# A helical minibinder against the acetyltransferase YwnH

The starting design was a 71-residue minibinder that laid two helices against YwnH, a putative phosphinothricin acetyltransferase from Marinomonas. All structures here were computed, and so was every verdict on whether binding rose, fell or held; nothing was measured.

Target sequence: MVFSLRVATIDDVPDILAIYRQGDDFALSGDRNKDINLIDVMEWVESATPERPMFVVSAGGEVIGWGALEPFYGLPSFDMAAEVSVYLLPQWRGKGAAAAFIQYLADHKDALHFSHLVAYIYARNTLSLRFFKKQGFESWGVLPKIASCQELQEDVFLLGRVFC

Starting binder: MKKSKEEQWADMLDALLAKMKKYKRTDRRAFNRYDRLFEKYVRRRFEQNGGDDESIEAAAYFLKRRAGIIA

The predicted pose of the binder on its target:
Amino acid sequence: MVFSLRVATIDDVPDILAIYRQGDDFALSGDRNKDINLIDVMEWVESATPERPMFVVSAGGEVIGWGALEPFYGLPSFDMAAEVSVYLLPQWRGKGAAAAFIQYLADHKDALHFSHLVAYIYARNTLSLRFFKKQGFESWGVLPKIASCQELQEDVFLLGRVFC
Amino acid sequence: MKKSKEEQWADMLDALLAKMKKYKRTDRRAFNRYDRLFEKYVRRRFEQNGGDDESIEAAAYFLKRRAGIIA
């Protein structure tokens, strides 16, 4: 199975939205609200930078996932740290696409200007926790009951990986 | 069934025009932001179909006029 990565463009906005809406409760983001619309995704794509881009993941010429790097915290002391997220269509999970994305980031870390990646994962998202740990991420902390989701409070794991 | 590429582009442009209309008289900064995005999306779409600068400008003007954003 061959997966390709490229920087997202405005042409990808509808596919990104569709994947987000089919995104399960297991996505890296804490928001399962389906109020996200085309304008929101357009703004995400337009806010991306060369060092903190959005990416699409493709298989066989079809966009099957997307990922992003975001600033970690927003202070100059943290500019070598990035938050990572990845979303896949349900039928494409467990087929190596997310691993290919992490490897792509590792291969391009100098151009993307990071030495640390962090991921915020809901505690109930055991698949994502297992995936990131398999990719060399470690638990750096737990944020107790920090996320509100559909009237429930959720713990969030802070996973991190150092890249040499 | 997935929408066609043309339908997807129509939805995107319509969403931007709706934002521009919403803010036209209430928030100049928001209007200007969505106007810039609209112009960028129109240009991208028409360049993909071989459009030149003149046809792109005409398309943007026509769409804004039809949406009631300009006279």

Binder helix 1 set Q8, W9, M12, A15, L16 and K19 against a largely nonpolar patch formed mainly by target I10, V13, P14, L38, I39 and M42. Helix 2 added packing through Y34, L37 and Y41, while its R33, K40 and R44 formed salt bridges with target E43, E46 and D11, respectively. Each variant was made from, and compared with, the best design so far, called the incumbent.

## 1. M12L

Binder M12, in helix 1, lay against target V13, P14, L38 and M42. Its replacement by leucine was predicted to be unfavorable for binding. Leucine kept L38 and M42 and reached I39, but lost V13 and P14, and contacts elsewhere shifted. The shorter, branched side chain probably could not span the patch as methionine did.

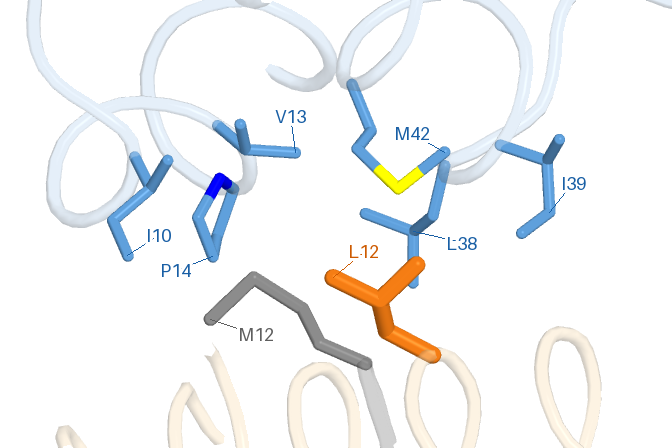
M12L with target V13, P14, L38, I39 and M42, showing the old side chain in gray, the new in orange and target residues in blue. Dashes in these pictures mark polar contacts in a single prediction; only those that persist from model to model count as bonds in the text.

## 2. Y41W

In helix 2, binder Y41 rested on target I10 and M42. With tryptophan there, predicted binding was worse than the incumbent's. The new ring only grazed both residues, suggesting that its larger shape seated poorly.

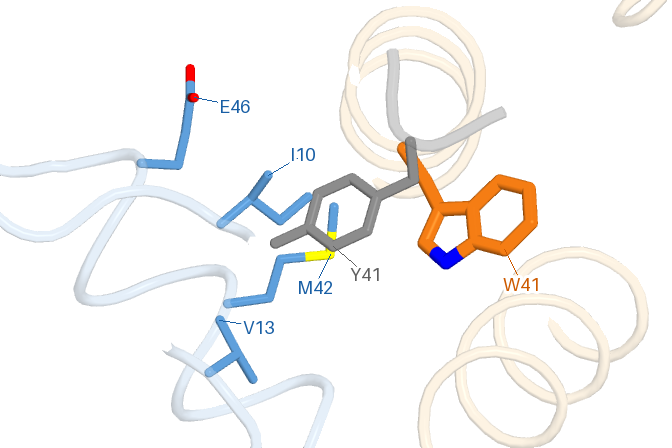
Y41W with target I10, V13, M42 and E46.

## 3. K40R

Binder K40, in helix 2, lay against target E46 and formed a salt bridge with it. The model suggested that arginine left affinity far lower. No reliable bound structure emerged. Since the charge was preserved, the bulk or geometry of the guanidinium group may have been responsible.

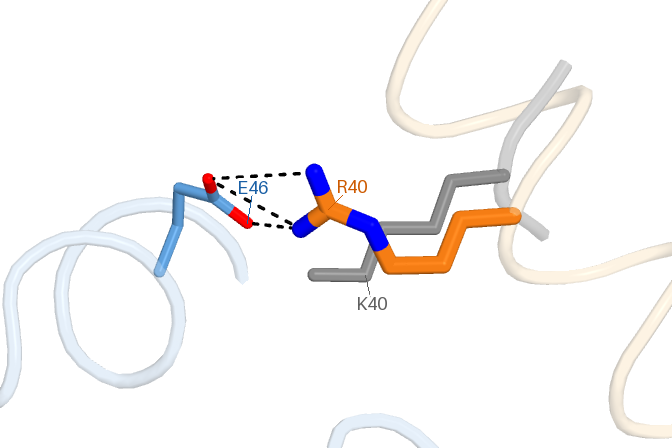
K40R with target E46.

## 4. M12F

Phenylalanine next replaced binder M12 over target V13, P14, L38 and M42. The computed result was a large loss relative to the incumbent. The binder could not be placed with confidence, perhaps because a rigid ring could not follow the surface as a flexible chain had.

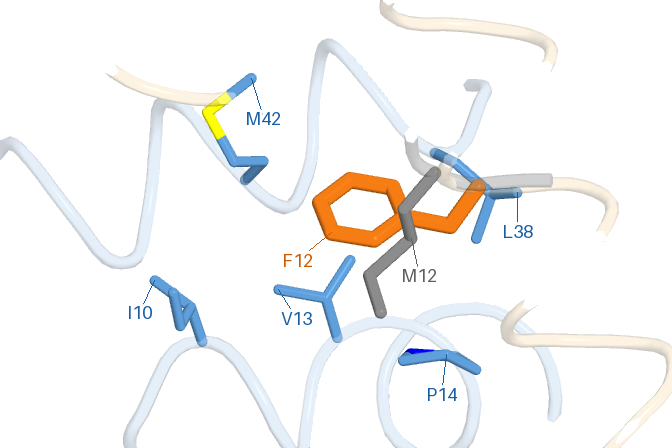
M12F with target I10, V13, P14, L38 and M42.

## 5. M12W

Tryptophan was tried in place of the same methionine, in the middle of the nonpolar patch. This variant ranked far below the incumbent for predicted binding, and its placement was uncertain. Together, the substitutions at binder position 12 implied that a long, unbranched shape mattered more than hydrophobicity alone.

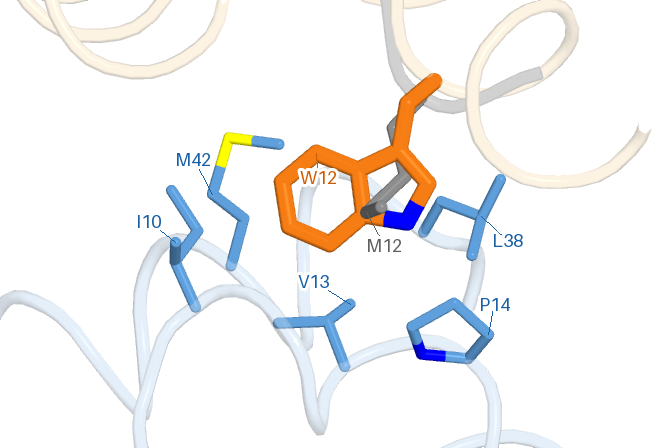
M12W with target I10, V13, P14, L38 and M42.

## 6. A15D

The methyl group of binder A15, in helix 1, touched target I39. With aspartate there, binding was expected to weaken sharply. The model offered no dependable arrangement. A carboxylate would plausibly be costly to strip of water beside an isoleucine, and aspartate also favors helices less than alanine does.

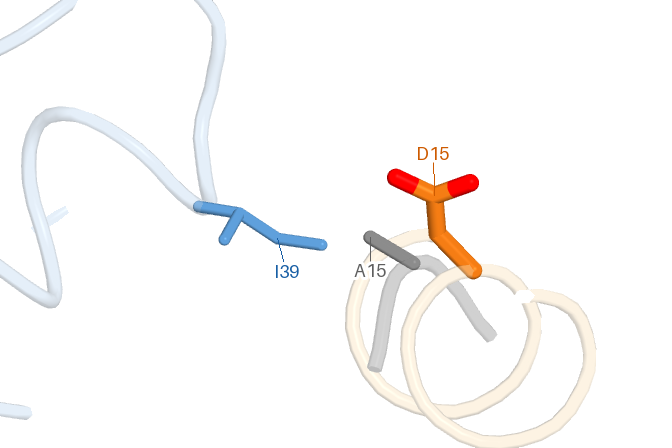
A15D with target I39.

## 7. R44M

Binder R44, in helix 2, leaned on target I10 and formed a salt bridge with target D11. Methionine was predicted to be unfavorable. The bound structure was uncertain, but a neutral side chain could not have kept the salt bridge, a likely cause of the loss.

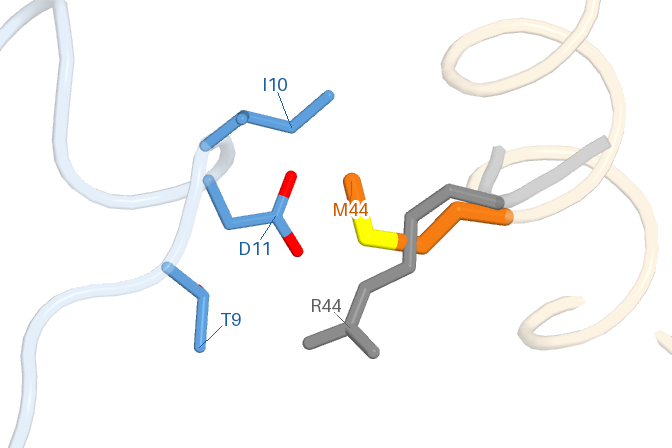
R44M with target T9, I10 and D11.

## 8. W9F

Binder W9, in helix 1, covered target I10 and D11. With phenylalanine, predicted binding was about equivalent, and the incumbent stayed. The smaller ring left I10 and only brushed D11, while binder R44 gained a hydrogen bond to target T9. That bond may have offset the lost packing.

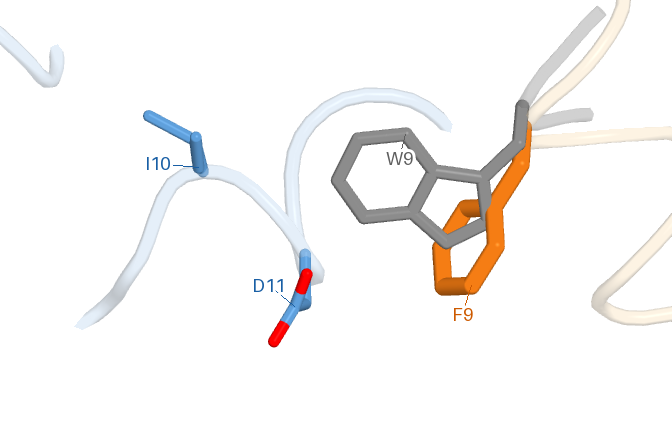
W9F with target I10 and D11.

## 9. D11L

The binder's own D11, in helix 1, made only glancing contact with target L38. The model suggested that leucine there lowered affinity. Its contact with L38 was just as marginal, so the interface offered no clear explanation.

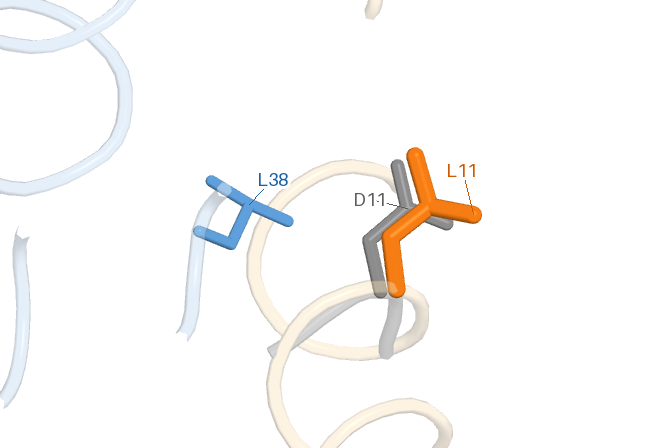
Binder substitution D11L with target L38.

## 10. Y41F

Phenylalanine removed the hydroxyl from binder Y41, which sat on target I10 and M42. The computed result was a loss relative to the incumbent. The ring kept I10 but lost M42, and new polar contacts, from binder K5 to target D15 and binder R44 to target T9, did not compensate. As with tryptophan, a poorer fit against M42 was a plausible cause.

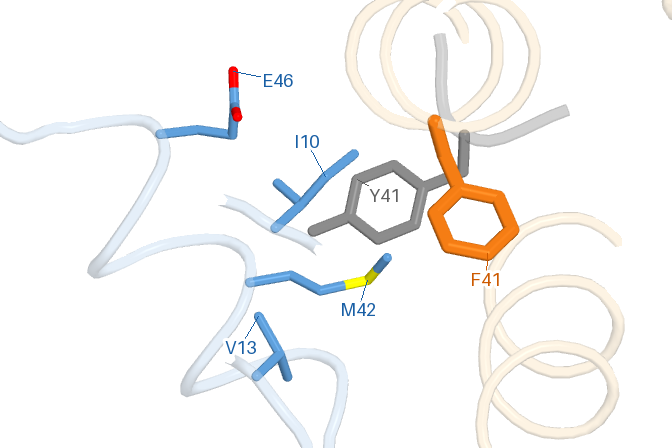
Y41F with target I10, V13, M42 and E46.

## 11. Q8F

Binder Q8, in helix 1, rested on target P14. The phenylalanine variant ranked below the incumbent for predicted binding. The ring kept P14 and reached target L38, but binder M12 lost target V13 and P14, among other shifts. The added bulk seemed to displace a well-fitted neighbor.

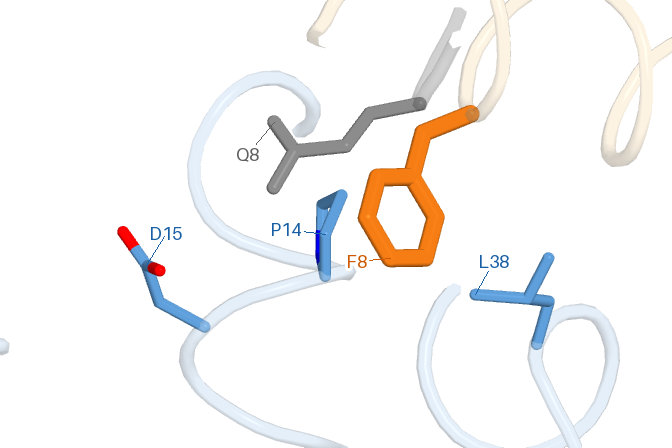
Q8F with target P14, D15 and L38.

## 12. A15G

Glycine removed the binder A15 methyl group that touched target I39. Binding was expected to weaken greatly, and no trustworthy complex was obtained. Like aspartate, glycine gave up both a small nonpolar contact and alanine's strong helix preference, and either loss could have mattered.

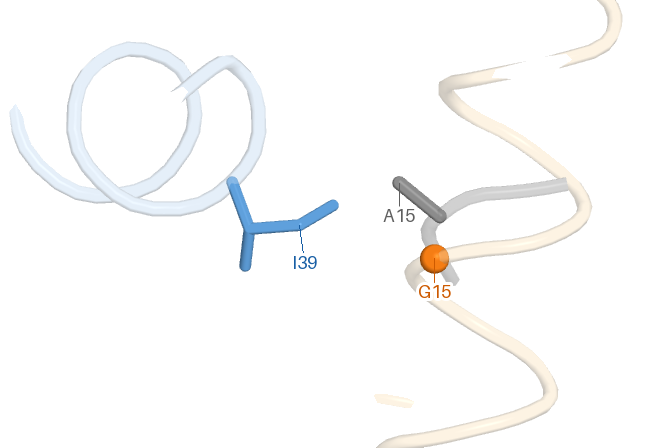
A15G with target I39.

## 13. A71G

Binder A71, the last residue, lay in a loop with no persistent target contact. Glycine was predicted to be favorable, and this variant became the incumbent. It made no stable contact either, leaving the gain unexplained by the interface.

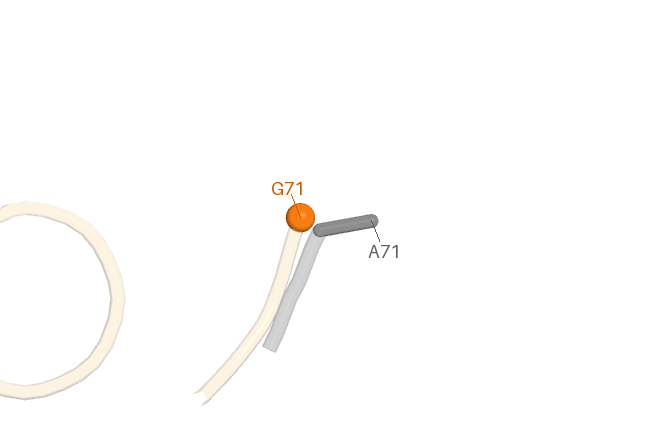
A71G, with no target residue near enough to draw.

## 14. A67Y

Binder A67, in helix 3, had no lasting contact with the target. With tyrosine, predicted binding was worse than that of the A71G incumbent. The ring found no regular partner on the target, so contacts did not account for the loss.

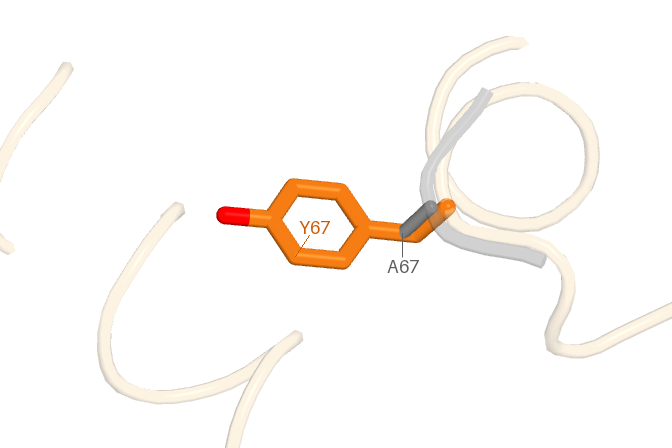
A67Y, with no target residue close enough to show.

## 15. K5R

Binder K5, early in helix 1, held no consistent target contact. The model suggested that arginine left affinity far higher, and the variant became the incumbent, retaining A71G. Arginine lay against target D11, formed a salt bridge with it and donated a hydrogen bond to its backbone. The longer side chain and its several donors probably secured a residue that lysine had not held.

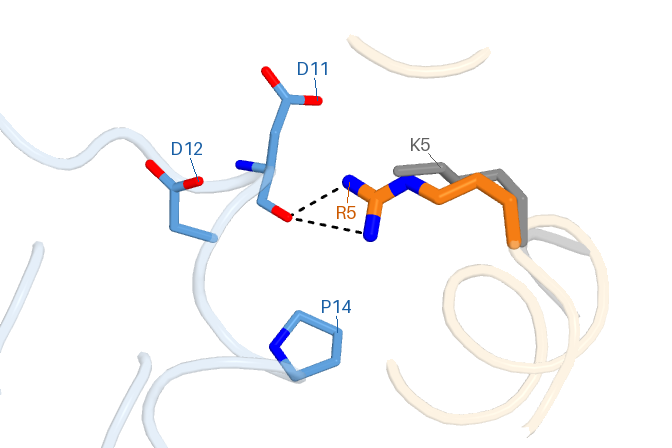
K5R with target D11, D12 and P14.

## 16. K19M

Binder K19, in helix 1, lay against target I39. With methionine, the computed result was a gain over the incumbent, and the substitution was carried forward with A71G and K5R. Methionine kept the I39 contact, and binder R44 now also rested on target D11. An uncharged chain probably suited the isoleucine surface better.

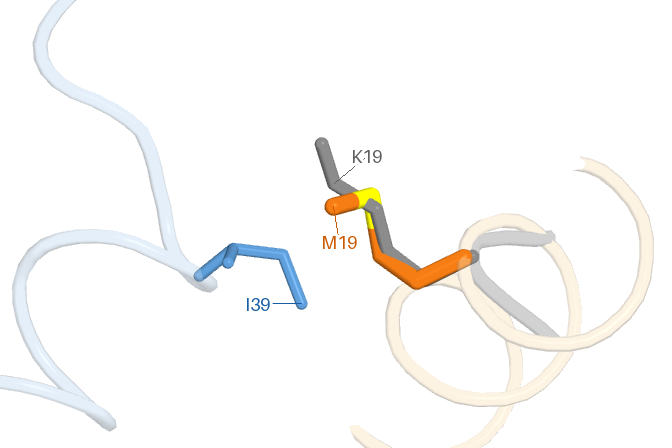
K19M with target I39.

## 17. W9Y

Tyrosine replaced binder W9 over target I10 and D11. This variant ranked below the incumbent for predicted binding and was set aside. Tyrosine formed a hydrogen bond to D11 but gave up the packing. Phenylalanine had lost packing at no clear cost, though in an earlier design, so the hydroxyl may have been the liability, perhaps competing with the binder's arginines around D11.

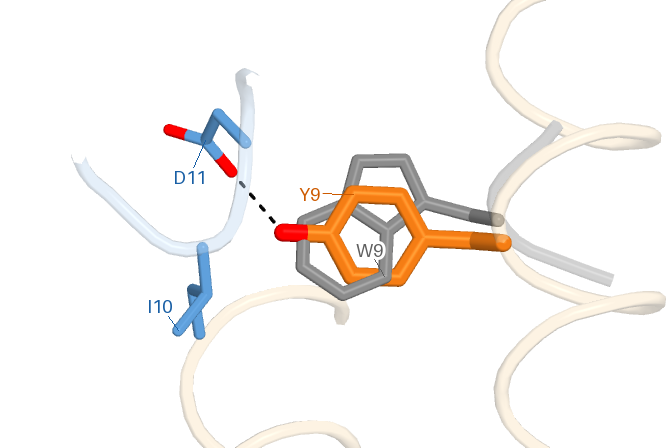
W9Y with target I10 and D11.

## What the target wants from a binder

The best design combined K5R, K19M and A71G. Its predicted binding was far better than the starting design's, and its interface was modelled with confidence.

Final binder: MKKSREEQWADMLDALLAMMKKYKRTDRRAFNRYDRLFEKYVRRRFEQNGGDDESIEAAAYFLKRRAGIIG

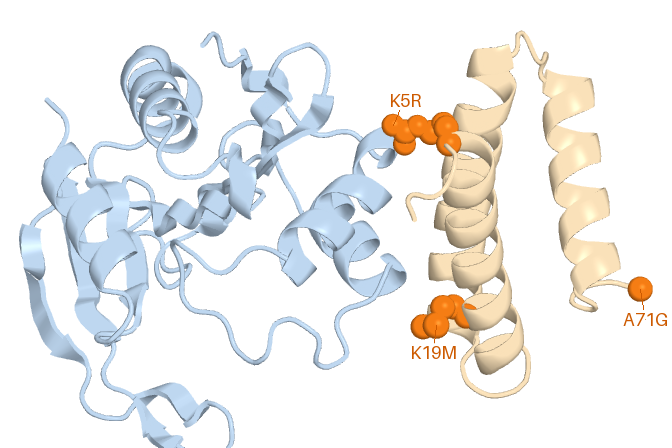
The final complex, with the target pale blue, the binder pale orange and side chains that differ from the start as orange spheres.

The predictions favored closely fitted side chains over the target's nonpolar patch: binder methionine at 12 across V13, P14, L38 and M42, alanine at 15 and methionine at 19 against I39, and tyrosine at 41 on I10 and M42. Position 9 accepted tryptophan or phenylalanine.

At the acidic rim, they favored binder arginines at 5 and 44 for target D11, and lysine at 40 for target E46. In the final model, R5 held D11 through the backbone hydrogen bond, while R44 supplied the salt bridge. Binder L16, R33, Y34, L37 and Q48 also contributed contacts but were never varied.

The predictions argued against extra bulk at binder positions 8, 12, 40 and 41, leucine at 12, aspartate or glycine at 15, tyrosine at 9, and removal of the hydroxyl at 41 or the charge at 44. The preferences for aspartate at 11, alanine at 67 and glycine at 71 had no evident basis in contacts and offer less guidance for other binders.